Interviewer: How does a nanobody grip a surface where exposed hydrophobic side chains lie among charged ones? That is the problem at this site on a head-tail adaptor protein.

The target sequence: MWSDVLYLLEEIESLDELNRPHYSYKETKVYANKISVKRSEFYQAQAAGFKPEKSFEIRTIEFDEDKHTKVKYKDVTYKILRSYEVNSEITEIVLTGLNNNHEQQ

The starting nanobody: QVQLVESGGGLVQPGGSLRLSCAASGFTSSGRGMGWFRQDPGKEREFVAALNQLFDLIAYADSVKGRFTISRDNAKNTLYLQMNNPKPEDTAVYYCARERLSIYLSREEEYRYWGQGTQVTVSS

Predicted structure:
């Protein structure tokens, strides 16, 4: 248990000399338990137009739902579709892949 | 330090209009889901409307579709509910809420932060 590694990603905005925004990520390494995407979550997310791909348990104290909106796992970046505080120690997150090669298909 | 403050409630006549505001402060991200719920005394809290700009989602309860419009002014960090053609059954205390990171906008349990509520009364 707690054998998977995730990087919680916080987007950091900085401005250049012309006040143009530049974005980078602050990465926070955490240990996690990989869990199955629950059947109900899978159907509910798909009804909302999203495909859940992975789910993890992480420690609640390590997660800031205002800052962490993406996760890097095995060098792949995922969007967090949902976070749910199970209790004071455990938070579940549900991940989807990035669908952003540009808005053209 | 985190705060949601509703305003704009009051008495309105059926067929009129009213706009509710919710000022949000102490949050670092403006693109997360925010919504409106309402409750009569002794009844369960009911979903009204919500939006989440991070995922380009907007949702309305069936009972308010076509009459109410939710919107957000990101510069002012303020959520609005425009209530057109209100009916007596819309009488309730209206609560502004901000969700955890979630795509499930109509689920009350997905909302961590709540305002104090503002009373809307639709007279006959």
């Amino acid at each position: 248990m707690w054998s998977d590694v995730l990087y919680l990603l916080e987007e950091i905005e900085s401005l250049d000399e012309l006040n143009r925004p530049h974005y980078s990520y602050k990465e926070t390494k955490v240990y996690a338990n990989k869990i199955s995407v629950k059947r109900s979550e899978f159907y509910q997310a798909q009804a909302a137009g999203f495909k859940p791909e992975k789910s993890f348990e992480i420690r609640t104290i390590e997660f800031d739902e205002d800052k962490h909106t993406k996760v890097k796992y095995k060098d792949v970046t995922y969007k967090i579709l949902r976070s749910y505080e199970v209790n004071s120690e455990i938070t579940e997150i549900v991940l989807t892949g990035l669908n952003n090669n540009h808005e053209q298909q | 330090q985190v705060q949601l403050v509703e305003s704009g409630g009051g008495l309105v006549q059926p067929g009129g209009s009213l706009r509710l505001s919710c000022a949000a402060s102490g949050f670092t991200s403006s693109g997360r889901g925010m919504g409106w719920f309402r409750q009569d005394p002794g009844k369960e809290r009911e979903f009204v409307a919500a939006l989440n700009q991070l995922f380009d989602l907007i949702a309305y309860a069936d009972s308010v579709k076509g009459r109410f419009t939710i919107s957000r002014d990101n510069a002012k960090n303020t959520l609005y509910l425009q209530m057109n053609n209100p009916k007596p059954e819309d009488t309730a205390v209206y609560y502004c809420a901000r969700e955890r990171l979630s795509i499930y906008l109509s689920r009350e349990e997905e909302y961590r932060y709540w305002g104090q509520g503002t009373q809307v009364t639709v007279s006959s």

Designer: It has to cover the greasy parts without leaving charges buried and unpaired. Every structure and every gain, loss or tie here is computed rather than measured. Numbering is sequential along each chain, with no antibody scheme, and changes are always in the binder.

Interviewer: In CDR3, Leu101 packs on target Thr69 and Ile80 and bonds backbone to backbone with Ser83, while Tyr113 grazes target Glu65. True or false: L101R+Y113R strengthens predicted binding.

Designer: False; it gets weaker, and no reliable pose emerges. Putting charge on a hydrophobic contact may be costly, but either change could be responsible.

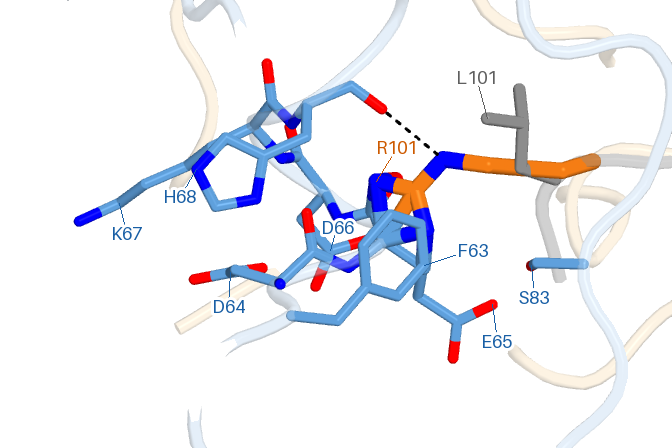
L101R near target Glu65, Asp66 and Ser83, with the old side chain gray, the new one orange and target residues blue. Only one of the repeated predictions is pictured each time, with dashes for its possible hydrogen bonds; a bond that most other predictions lack is treated as absent in the text.

Interviewer: Phe27 brushes target Asp66, Leu57 packs on target Phe50, Ser102 skims target Leu81 and Arg82, and Arg112 salt-bridges target Glu65. Is predicted binding lower or higher after F27L+L57A+S102T+R112K?

Designer: Neither; essentially the same, so the start stays. Lys112 pairs with target Glu65 and Asp66, while binder Arg98 loses Asp66 and Ala57 rests on target His102. Gains and losses may cancel.

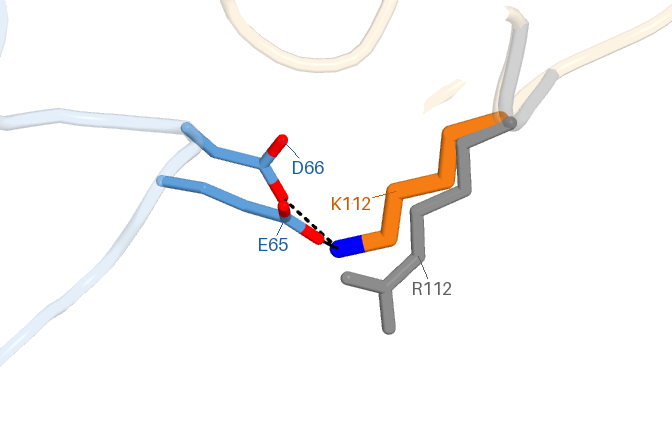
R112K beside target Glu65 and Asp66, with the old binder laid onto the new pose.

Interviewer: Phe55, in CDR2, lies against target Phe50, Lys79 and Leu81. Does the binder attach better after F55W?

Designer: No, it is predicted to attach about as before, so phenylalanine stays. Tryptophan covers Phe50 and Leu81 but leaves Lys79; the bigger ring seems to add nothing useful.

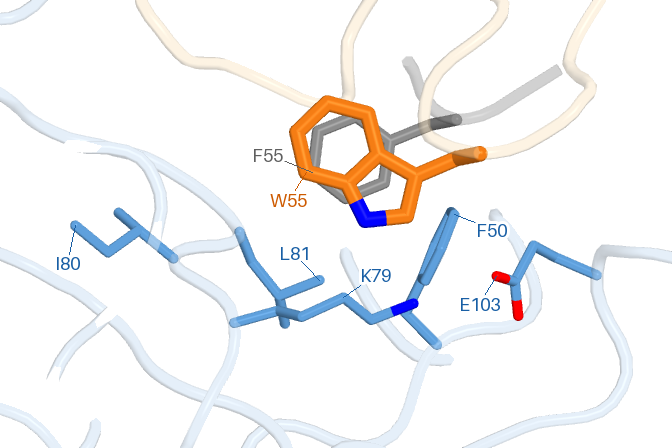
F55W among target Phe50, Lys79 and Leu81.

Interviewer: Arg98 salt-bridges target Asp66, and Ser102 sits at the edge of target Leu81 and Arg82. True or false: R98E+S102P strengthens predicted binding.

Designer: False; it weakens, and the placement is uncertain. Glutamate could repel Asp66, or proline could distort the loop.

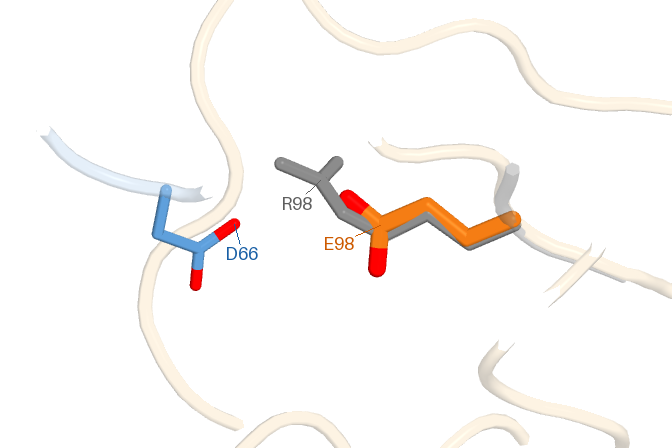
R98E near target Asp66, with the variant laid onto the earlier pose.

Interviewer: With that same lightly touching serine, is predicted binding lower or higher after S102L alone?

Designer: Lower, with no dependable pose. There may be too little room for leucine beside target Leu81 and Arg82.

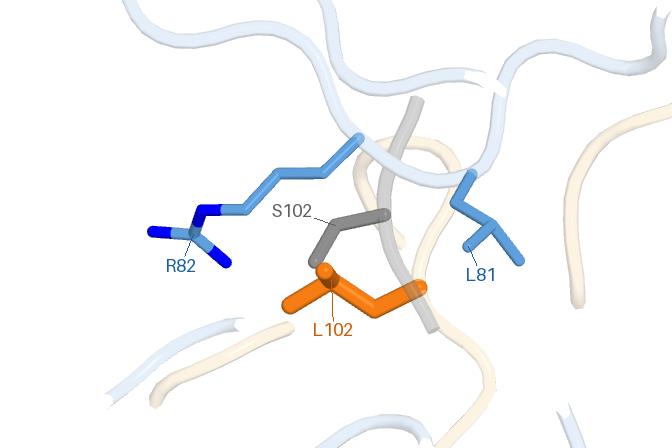
S102L beside target Leu81 and Arg82.

Interviewer: Ile103 packs on target Ala45, Phe50 and Leu81, bonding to Leu81's backbone, and Phe55 shares the last two partners. Does F55Y+I103F attach better?

Designer: No, less well in the prediction, and its position is unclear. The added hydroxyl or the bulkier residue 103 may disturb that shared patch.

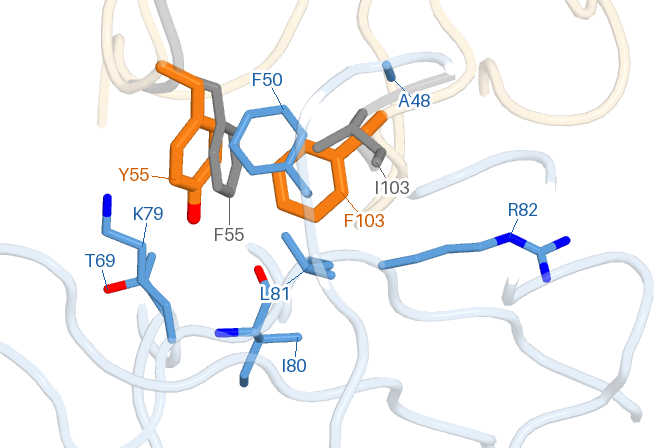
F55Y+I103F around target Phe50, Lys79 and Leu81, laid onto the earlier pose.

Interviewer: Neither Ser30 in CDR1 nor Asn52 in CDR2 has a steady target contact. True or false: S30R+N52S strengthens predicted binding.

Designer: True, and this becomes the best design so far. Arg30 salt-bridges target Glu11 and packs on Tyr23, while Ser52 has no steady partner. Binder Leu54 gains target Lys79, though Arg98's salt bridge and the backbone bonds of Leu101 and Ile103 go. Arginine's reach plausibly helps, but it isn't tested alone here.

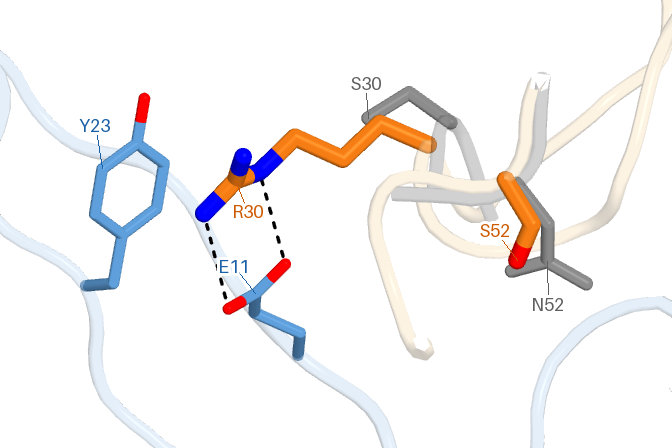
S30R+N52S with target Glu11 and Tyr23, the old binder laid onto the new pose.

Interviewer: Ser102 now just grazes target Leu81. Is predicted binding lower or higher after S102G?

Designer: Higher, so glycine is carried forward. It also only grazes Leu81, and binder Leu54 loses target Thr69, so contacts don't explain the gain. Given leucine's result, a tight spot in the loop may favor a small, flexible residue.

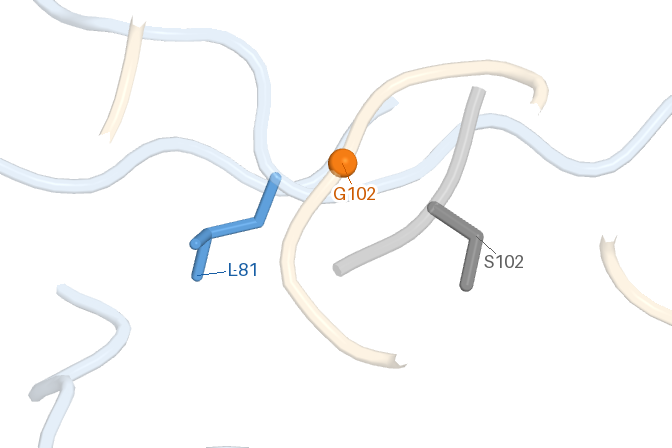
S102G beside target Leu81.

Interviewer: Leu54 packs on target Lys70 and Lys79, with a backbone bond to Lys79. Leu101 now only skims the target around Glu65 and Ile80, and Ser106 has no steady partner. Arg107 hydrogen-bonds to target Gln44, close to target Arg82. Does L54E+L101I+S106G+R107Q attach better?

Designer: Yes, it is predicted to, and all four are kept. Ile101 packs on target Phe63, Glu65, Ile80, Leu81 and Arg82. Glu54 retains the backbone bond, while Gly106 and Gln107 make no steady contact. Snugger packing and less repulsion from Arg82 could both contribute.

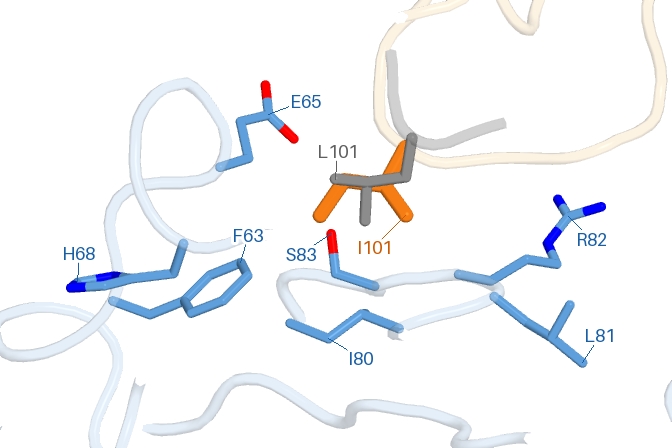
L101I among target Phe63, Glu65, Ile80, Leu81 and Arg82.

Interviewer: Arg30 holds target Glu11 and Tyr23, and Phe55 covers target Phe50, Lys79 and Leu81. True or false: R30I+F55L strengthens predicted binding.

Designer: False; it gets far weaker, with no credible pose. A salt bridge and an aromatic ring disappear together, so the blame can't be divided.

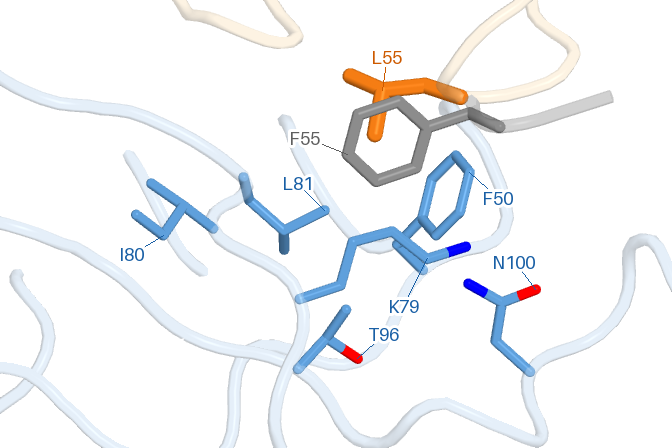
F55L, from R30I+F55L, near target Phe50, Lys79 and Leu81.

Interviewer: Is predicted binding lower or higher after F55L alone, with Arg30 in place?

Designer: Far lower, again without a settled pose, so this change suffices for a large loss. Since tryptophan was tolerated earlier, the patch around target Phe50 probably wants a broad aromatic face.

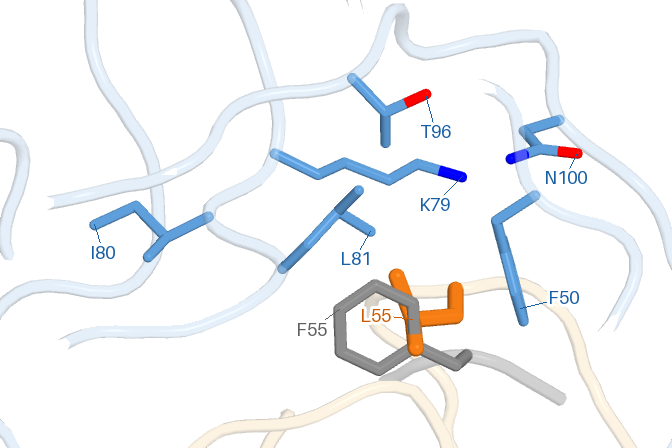
F55L alone near target Phe50, Lys79 and Leu81.

Interviewer: Does the binder attach better after R30P, replacing the arginine on target Glu11 and Tyr23?

Designer: No, it is predicted to attach less well. Proline makes no steady contact, and extra packing by binder Tyr104 and Arg112 doesn't compensate. That supports a role for arginine, though proline may also strain the loop.

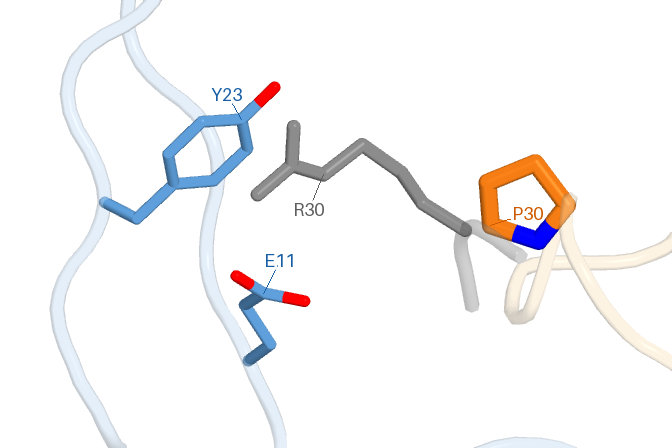
R30P near target Glu11 and Tyr23.

Interviewer: Ile101 nestles against target Phe63, Glu65 and Ile80 through Arg82, and Ile103 against target Ala45, Ala48, Phe50 and Leu81. True or false: I101E+I103T strengthens predicted binding.

Designer: False; it falls sharply, and no convincing pose remains. Polar groups probably shed water at a cost these hydrophobic contacts can't repay, and Glu101 might also repel Glu65.

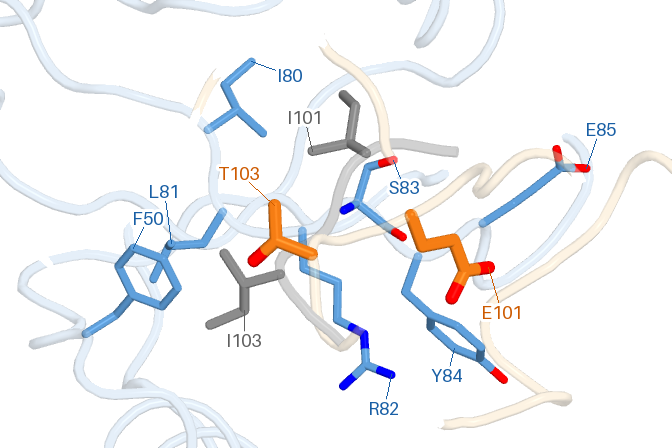
I101E+I103T near target Phe50, Ile80, Leu81 and Arg82.

Interviewer: Glu99 has no steady contact with the target. Is predicted binding lower or higher after E99I?

Designer: Higher, making this the best design so far. Ile99 has no steady contact either, but its neighbors shift. Ile103 regains its backbone bond to target Leu81, Tyr104 packs on target Glu41, and Ile101 reaches target Ser83, while contacts with target Phe63 and Ala48 go. I infer an indirect effect on CDR3's shape.

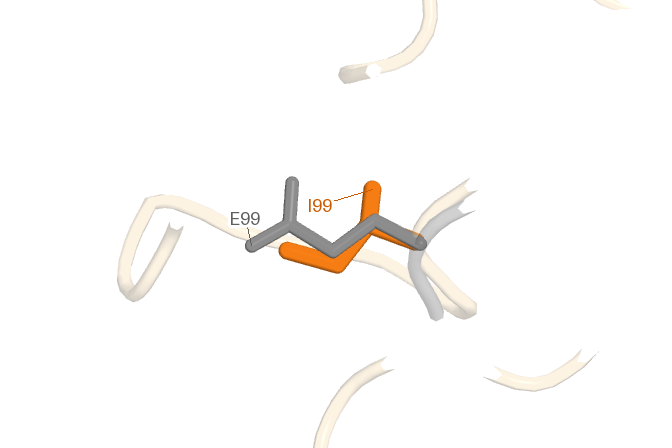
E99I, with no target residue close enough to be drawn.

Interviewer: Ser29 bonds to target Asp66's backbone, and Arg30 holds target Glu11 and Tyr23. Arg100 salt-bridges target Glu65 and bonds to Ser83's backbone, while Ile103 sits on target Ala45, Phe50 and Leu81. Does S29G+R30N+R100Y+I103P attach better?

Designer: No, the modelled binding is weaker. Gly29 brushes target Glu11, Asn30 packs on Thr69, and Tyr100 merely packs on Glu65. Pro103 keeps Phe50 and Leu81 but loses the backbone bond, and proline has no amide hydrogen to donate. The lost polar links probably outweigh the gains, including Arg98's restored bridge to target Asp66.

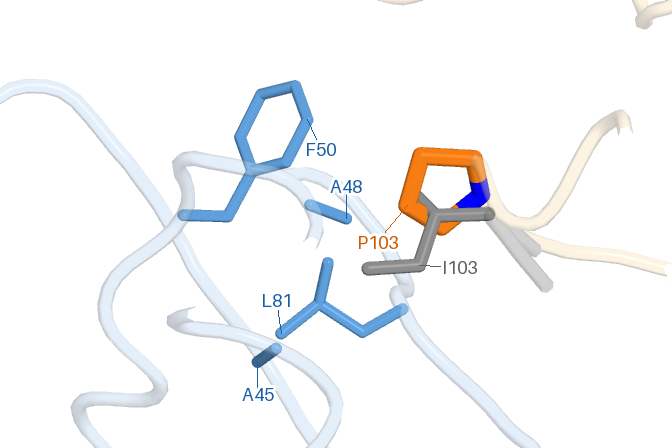
I103P among target Ala45, Ala48, Phe50 and Leu81.

Interviewer: Tyr104 packs on target Glu41, Gln44, Ala45 and Arg82, hydrogen-bonding to Glu41 and Ala45's backbone. True or false: Y104W strengthens predicted binding.

Designer: False; it is essentially unchanged, so tyrosine stays. Tryptophan keeps the packing on Gln44, Ala45 and Arg82 without those hydrogen bonds, and binder Ile103 loses its backbone bond. The larger ring may offset the losses.

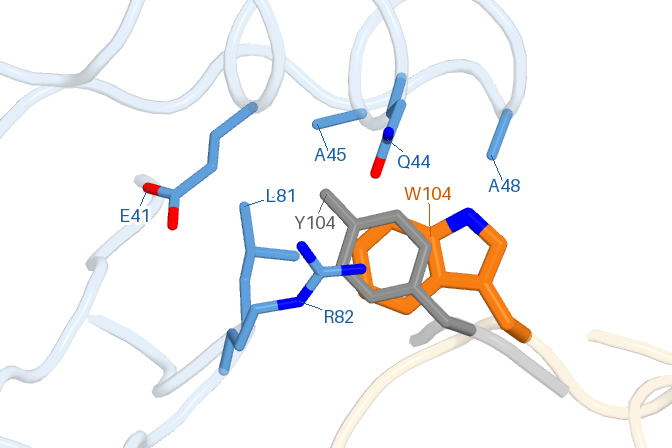
Y104W among target Glu41, Gln44, Ala45 and Arg82.

Interviewer: Arg30 and Tyr104 have those same partners, Asp56 makes a backbone bond to target His102, and Gln107 brushes target Gln44 and Arg82. Is predicted binding lower or higher after R30S+D56G+Y104F+Q107L?

Designer: Far lower. Ser30, Gly56 and Leu107 have no steady contacts, Phe104 keeps only Gln44, and binder Ile103's backbone bond goes. Losing several anchors at once likely explains it.

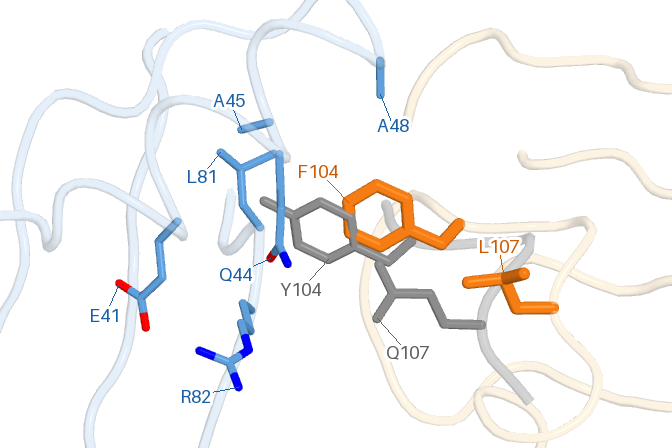
Y104F+Q107L near target Glu41, Gln44, Ala45 and Arg82.

Interviewer: Which design comes out best overall?

Designer: The one carrying S30R+N52S+L54E+E99I+L101I+S102G+S106G+R107Q. Its modelled interface is confident, and it is predicted to bind far better than the start.

Its sequence: QVQLVESGGGLVQPGGSLRLSCAASGFTSRGRGMGWFRQDPGKEREFVAALSQEFDLIAYADSVKGRFTISRDNAKNTLYLQMNNPKPEDTAVYYCARIRIGIYLGQEEEYRYWGQGTQVTVSS

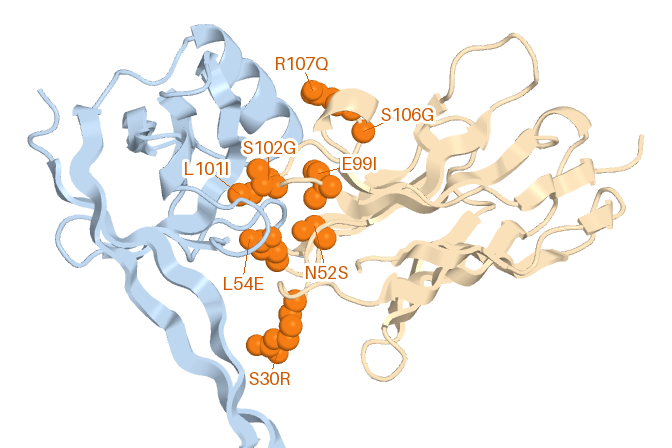
The final complex, target pale blue and binder pale orange, with side chains that differ from the start as orange spheres.

Interviewer: What does this target want from a binder?

Designer: The predictions favor a hydrophobic center: an aromatic ring at binder position 55 and isoleucine at 103 over target Phe50 and Leu81, with isoleucine at 101 against target Ile80. Tyrosine or tryptophan at 104 covers the target helix around Gln44. At the edges, they favor binder Arg30 reaching target Glu11 and Tyr23, and positive side chains at 100 and 112 facing target Glu65. Within CDR3, they prefer glycine at 102 and isoleucine over glutamate at 99.

They argue against leucine at 55 or 102 and proline at 30. Less certainly, since those changes came in groups, they disfavor charge at 101, a polar residue or proline at 103, and arginine at 107 beside target Arg82.